# An antibody against a nucleotidyltransferase domain, variant by variant

Our target was a polymerase beta nucleotidyltransferase domain-containing protein from the Microgenomates group: MLDFKISQLLGRIVYKYLPKDSYNAFVFGSRATGKNRKFSDLDLGIKGPKPLTPKEYILIKNDLDDSDIPYRVDLVDFAKVNNKFKQILNSSIIKI

Our starting binder was this antibody Fv: VH: QVQLQESGPGLVKPSQTLSLTCSFSGFIFNGFFEYLGWIRQPSGKGLEWLAYINQYDSADYNPSLKSRLTISKDTSKNQVSLKITSVTAADTAVYFCARTIDYVPNYWGQGTLVTVSS VL: DIQMTQSTSSLSASVGDRVTITCRASQRLDNMVAWYQQKPGKAVKLLIYYAKKRHSGVPSRFSGSGSGTDYTLTISSLQQEDFATYFCQQLVSDVWTFGQGTKLEIK

Co-folded model of the target and the binder:
């Protein structure tokens, strides 16, 4: 289960650099299904009309790394994955 | 222990297709912002990026060369390949394979020289 | 495309000198710059990324600075093994572009 404080922090970081009206951020994987260990990585997906630019990716990643989030955040750009991988979205996700 | 090793033909005649292979070891190619790609350097000139590819076969190409380039991978062999069609003397260069993490080419091979000549 | 210009193609210095290599971009980069060392017949090495961050294993005598369109690589006390060619790269665009290189020759 995702802490509301962590969810808010993720949103503030992502939407500092990306327009909220066209980019969707969400948690997927074990933390979204509740199968996570206490210190498991957090899988953060981003889906929008275009792939992230390198600058957008780097700025978001740096803010995530510098944040108070107590575990690693793995950022995934869903514009850069294949249809097989996108099937993970058939499982539970948590909208940010 | 990241290792990247380029392999190429050495000499190619004009108008032919140049094929390059990069064999890699010391890591599993499965990062979300991990790419393998190609950069070249003509003699006495600067570096020119060609292409990179991720584990999902999402590829990006230098727009100035895109119509002539094809990048591909074979994960069962730990290889990434580049083809350049219709080569000319301008394609004579040292060709480097590079591993990019978070959009930074952190690890490079030693390069392989390809000469285009009759 | 974002053009990267290294106005100095070569420079000579002595062991122990402080050396500064400059790079200018055709637009603002917001510190999205990397620096590389190239020696003949050897793999290119990443030195500095995001303008100021030292890559793992890079000696502390290497540092980066700059902002906007102007960036520098500094070697605070030149060593014998530092003779090489140094390139900058912009990290802003997915069309990678590099500076022409600055060859550092040791007297």

I'll mark its heavy and light chains H: and L:, numbered sequentially along each; target residues carry no prefix.

Picture the starting site in three parts. Along a target helix, H:Tyr103 lay against Pro54 and Tyr57, L:Met32 met Ile58, and L:Asp30 and H:Asp102 paired with Lys55 and Lys61, respectively. On a strand, H:Phe32 covered Val76 and H:Phe33 met Leu75. Finally, CDR-H2 engaged the loop from Lys80 to Asn82, plus nearby Phe85.

Every structure, and every verdict on whether binding rose, fell or held, came from computation rather than measurement. Each variant was compared with the best design so far, the template.

## 1. H:D60G

We begin with H:D60G, which made the modelled interaction much weaker. In CDR-H2, H:Asp60 had formed a salt bridge with Lys80. The variant could not be placed reliably, but glycine has no charge to offer, so losing that pairing probably mattered.

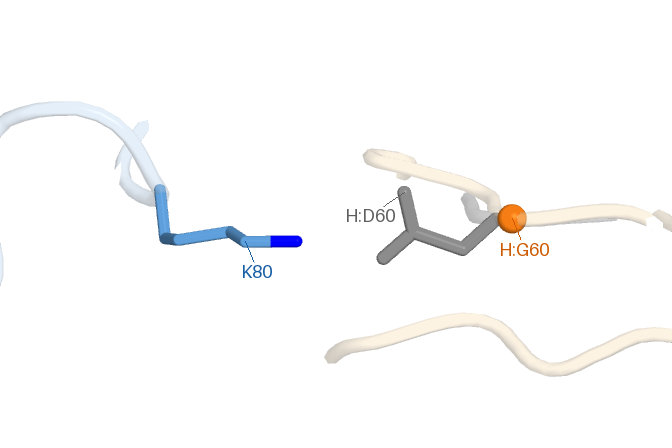
H:D60G laid onto the template's pose near Lys80, with the old side chain gray, the replacement orange and target residues blue. These views use one predicted model apiece and draw its polar contacts as dashes; some don't hold up in repeat predictions, and the text doesn't count them.

## 2. L:D30R

With L:D30R, too, the modelled interaction weakened sharply. L:Asp30, in CDR-L1, had rested against Lys55 in a salt bridge. No dependable pose emerged; presumably arginine turned attraction into repulsion.

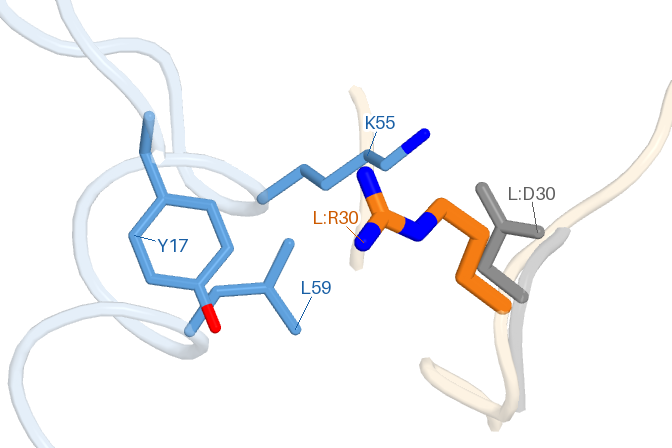
L:D30R laid onto the template's pose, with Tyr17, Lys55 and Leu59.

## 3. H:F33L + H:D102G + L:K53E

Combining H:F33L + H:D102G + L:K53E gave a far weaker modelled interaction. H:Phe33 had contacted Tyr57, Leu75 and Asp77, while H:Asp102 had hydrogen-bonded to Tyr57 and paired with Lys61. L:Lys53 had no consistent partner. With the new geometry uncertain, we cannot single out one replacement.

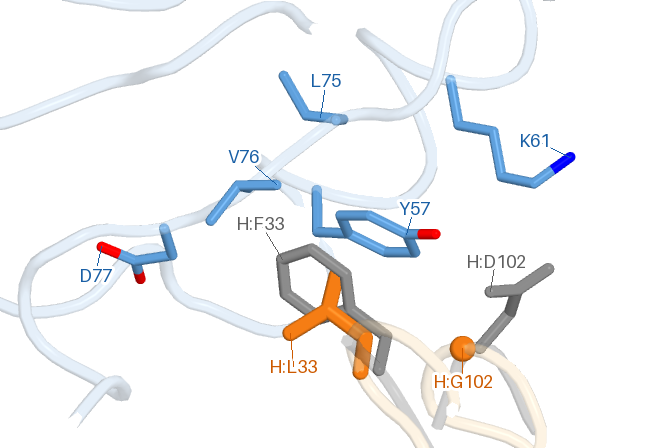
H:F33L + H:D102G laid onto the template's pose, with Tyr57, Lys61, Leu75 and Asp77.

## 4. H:Y56K

Next came H:Y56K, and the modelled interaction became much weaker. The CDR-H2 ring had lain across Val81, Asn82 and Phe85. The lysine variant had no trustworthy pose, but a flexible, charged chain probably suited this largely nonpolar patch poorly.

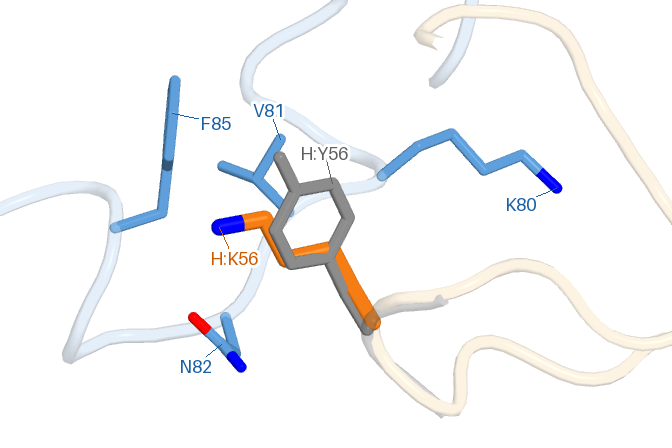
H:Y56K laid onto the template's pose, with Val81, Asn82 and Phe85.

## 5. H:S58G

H:S58G also greatly weakened the modelled interaction. H:Ser58 had leaned on Lys80, and the variant's placement was uncertain. Glycine may have removed that support or made CDR-H2 too flexible.

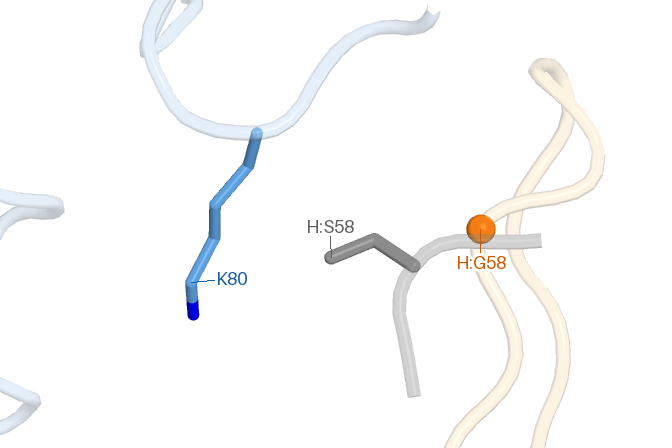
H:S58G beside Lys80.

## 6. H:Y56F

H:Y56F made the modelled interaction much stronger, and this variant became the template. Notice that phenylalanine met the same Val81, Asn82 and Phe85. Only the hydroxyl was gone, and partly burying a hydroxyl without a good partner is costly. Together with the lysine result, this suggested that the patch preferred a nonpolar ring.

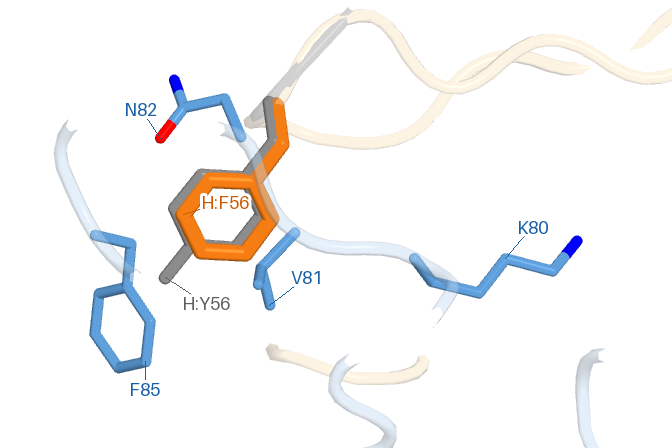
H:Y56F with Lys80, Val81, Asn82 and Phe85.

## 7. H:F33W + H:D60Y + L:M32V

Under H:F33W + H:D60Y + L:M32V, the modelled interaction grew far weaker. H:Trp33 reached Leu52 and Lys80 and hydrogen-bonded to the Leu75 backbone, while L:Val32 retained Ile58. Lys80 even gained hydrogen bonds from H:Tyr35 and H:Tyr103. However, it lost its salt bridge and its contact with H:Ser58, and H:Tyr60 only grazed it. Those losses may have outweighed the gains, echoing variants 1 and 5, though no replacement was isolated.

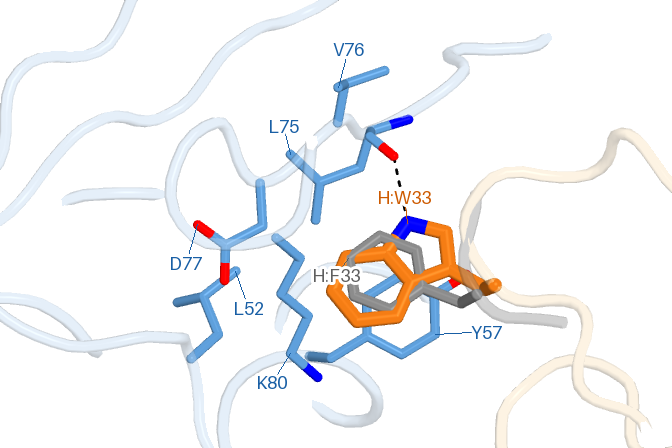
H:F33W among Leu52, Tyr57, Leu75, Asp77 and Lys80.

## 8. H:G31R + H:F33E + L:M32L

The modelled interaction got stronger with H:G31R + H:F33E + L:M32L, and all three were carried forward. In CDR-H1, H:Arg31 found no regular partner, and H:Glu33 kept Tyr57 but gave up Leu75 and Asp77. L:Leu32 held Ile58 and added Lys55, against which L:Asp30 stopped packing. These contacts did not clearly explain the gain, but the H:Phe33 ring was evidently dispensable in this combination.

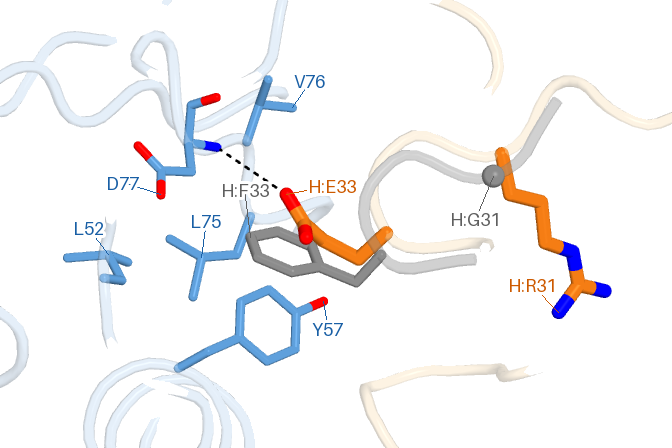
H:G31R + H:F33E with Tyr57, Leu75 and Asp77.

## 9. H:Q55R

H:Q55R left the modelled interaction essentially unchanged, so the template stayed. Neither side chain at this CDR-H2 position engaged the target consistently, which probably explained the indifference to charge.

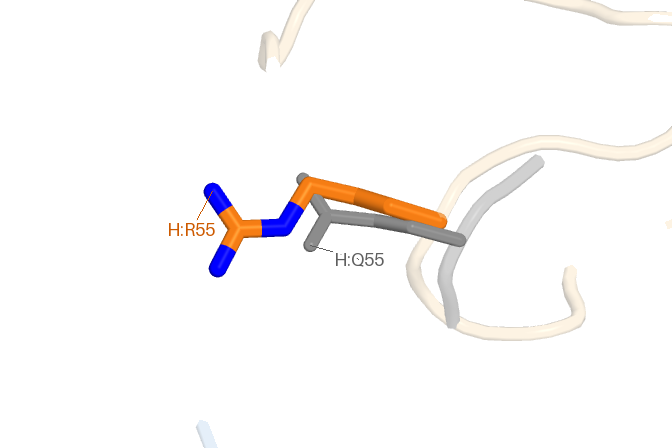
H:Q55R, with no target residue near enough to draw.

## 10. H:Y52Q + H:N54D + L:V92F

A much weaker modelled interaction followed H:Y52Q + H:N54D + L:V92F. In the template, H:Tyr52 had no lasting target contact, H:Asn54 hydrogen-bonded to the Lys80 backbone, and L:Val92 sat against Lys55, their backbones hydrogen-bonded. The variant's pose was unresolved. Losing asparagine's donor group, crowding Lys55 or disturbing the antibody's own packing could each have contributed.

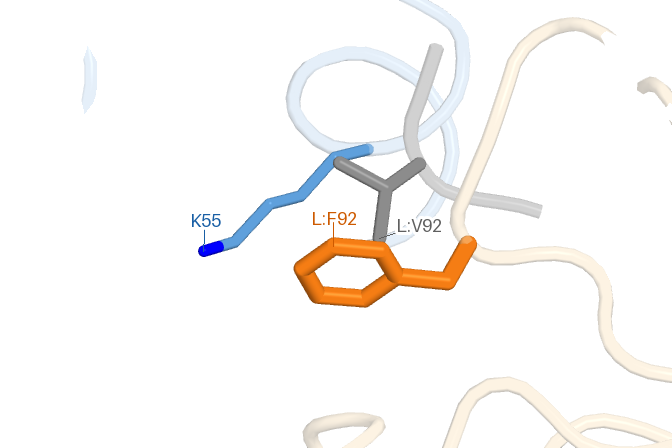
L:V92F beside Lys55.

## 11. H:Y35N

H:Y35N strengthened the modelled interaction and joined the template. The CDR-H1 tyrosine had only brushed Lys80, and asparagine made no persistent contact. Elsewhere, H:Phe32 gained Asp74 and H:Asp102 recovered a salt bridge to Lys61, while Tyr57 lost its contact with H:Glu33 and its hydrogen bond with H:Asp102. Perhaps the smaller residue let neighbouring loops settle differently.

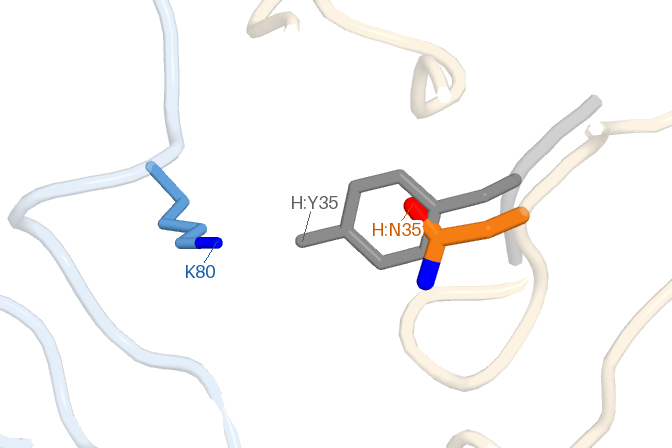
H:Y35N with Lys80.

## 12. L:S93D

After L:S93D, the modelled interaction was about as strong as before, and the replacement was not kept. Both residues merely skimmed Pro54 from CDR-L3. Added contacts elsewhere, H:Asp102 with Tyr57, H:Tyr103 with Ile58 and L:Trp96 with Pro54, brought no evident benefit.

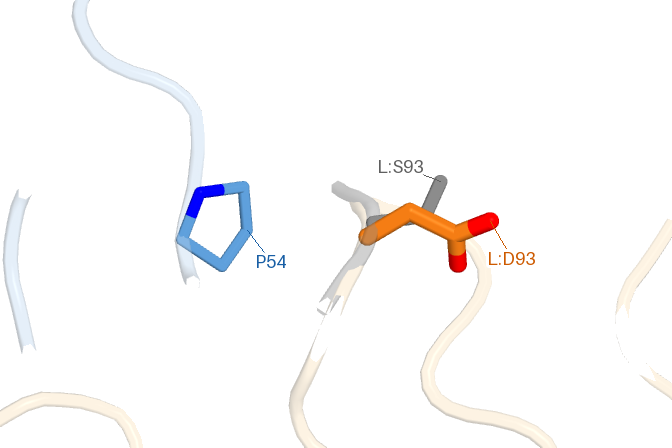
L:S93D beside Pro54.

## 13. H:N54D + H:F56Y + L:D94L

H:N54D + H:F56Y + L:D94L left the modelled interaction far weaker. H:Asp54 lost the hydrogen bond to the Lys80 backbone, H:Tyr56 lost Asn82, and L:Leu94 stayed against Pro54. The H:Ser58 contact with Lys80 and the Lys61 salt bridge also disappeared. Undoing variant 6 probably hurt, although the other replacements may have shared the blame.

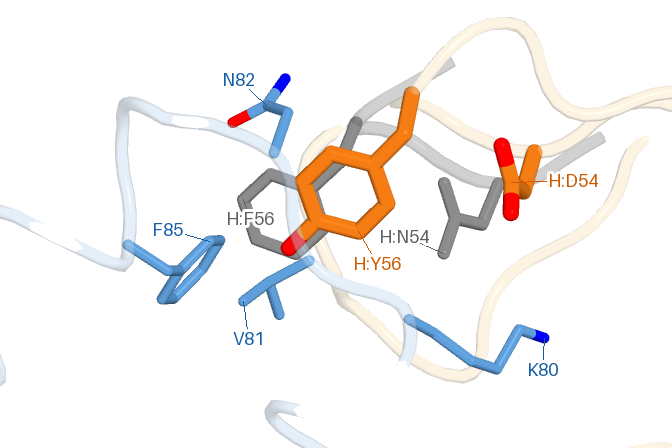
H:N54D + H:F56Y with Lys80, Val81, Asn82 and Phe85.

## 14. H:F32Y

With H:F32Y, the modelled interaction held roughly steady, and the template kept phenylalanine. Either ring in CDR-H1 covered Asp74, Val76 and Phe85. Compare that with H:Phe56: here a hydroxyl was tolerated, possibly because it could remain exposed to water.

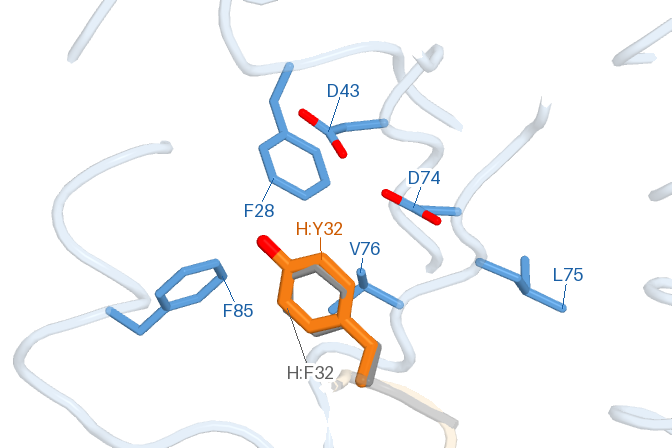
H:F32Y among Asp43, Asp74, Val76 and Phe85.

## 15. H:F32N + H:D102E + H:Y103L

The combination H:F32N + H:D102E + H:Y103L weakened the modelled interaction greatly. H:Asn32 kept Val76 but lost Asp74 and Phe85. In CDR-H3, H:Glu102 preserved the Lys61 salt bridge but left Tyr57 and approached the similarly charged Asp65. H:Leu103 retained Pro54 and Tyr57 and added Ile58, and H:Glu33 regained Tyr57. Lost aromatic packing and charge repulsion were both plausible causes, but could not be separated.

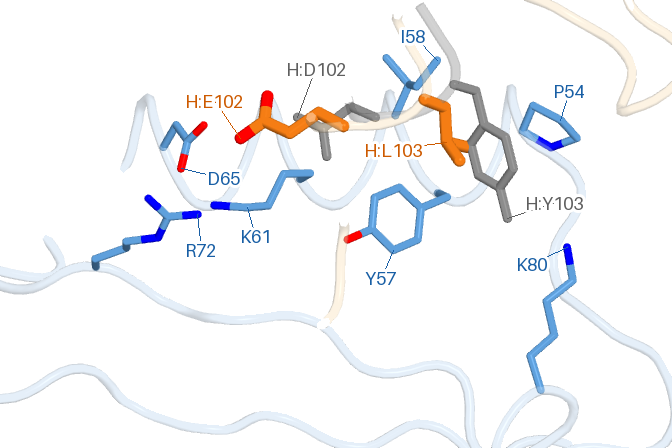
H:D102E + H:Y103L with Pro54, Tyr57, Ile58, Lys61 and Asp65.

## 16. H:S58T

H:S58T made no appreciable difference to the modelled interaction and was not retained. Threonine still leaned on Lys80 and added a hydrogen bond to its backbone. Recall the glycine result: having a small side chain here seemed to matter more than an extra bond.

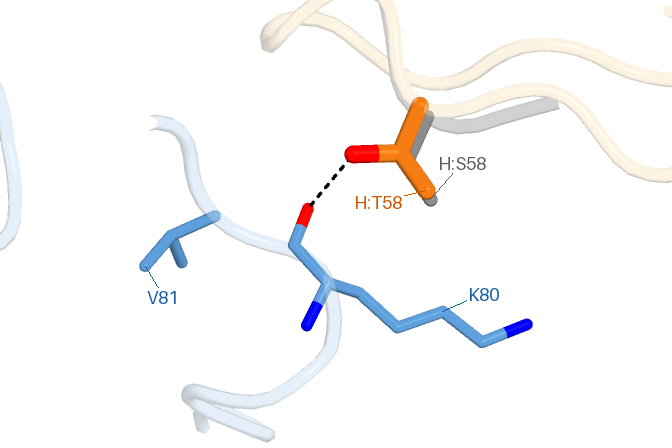
H:S58T beside Lys80 and Val81.

## The resulting design

The best design, with a far stronger modelled interaction than the start, carried H:G31R + H:F33E + H:Y35N + H:Y56F + L:M32L: VH: QVQLQESGPGLVKPSQTLSLTCSFSGFIFNRFEENLGWIRQPSGKGLEWLAYINQFDSADYNPSLKSRLTISKDTSKNQVSLKITSVTAADTAVYFCARTIDYVPNYWGQGTLVTVSS VL: DIQMTQSTSSLSASVGDRVTITCRASQRLDNLVAWYQQKPGKAVKLLIYYAKKRHSGVPSRFSGSGSGTDYTLTISSLQQEDFATYFCQQLVSDVWTFGQGTKLEIK

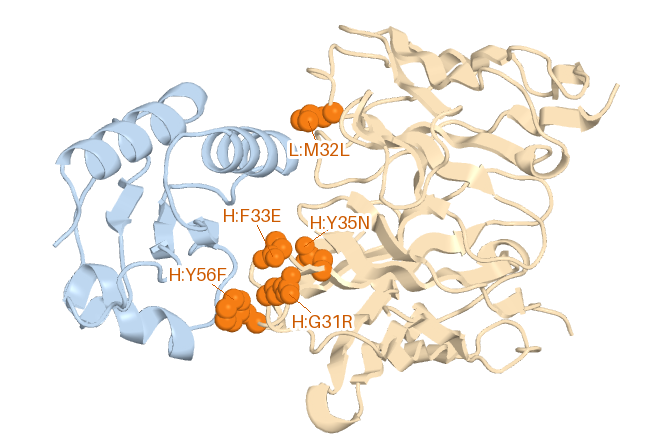
The final complex, with the target pale blue, the binder pale orange and side chains differing from the start as orange spheres.

So what did this target want? The predictions favored acids facing its lysines: H:Asp60 at Lys80, L:Asp30 at Lys55 and, on less direct evidence, H:Asp102 at Lys61. They favored nonpolar H:Phe56 over Val81 and Phe85, either phenylalanine or tyrosine at H:32 over Val76, and serine or threonine at H:58.

Other final contacts were never tested alone. H:Asn54 and L:Val92 hydrogen-bonded to the target's backbone, while H:Tyr103, L:Leu32 and L:Tyr50 lined the helix. H:Glu33 paired with Arg72, although H:Arg31 brought a like charge near that arginine.

The predictions argued against removing the acid at H:60, reversing the charge at L:30, putting glycine at H:58, or bringing lysine or tyrosine's hydroxyl to H:56. Extra contacts alone were no guarantee: the favored designs kept the lysines paired and the nonpolar patch covered.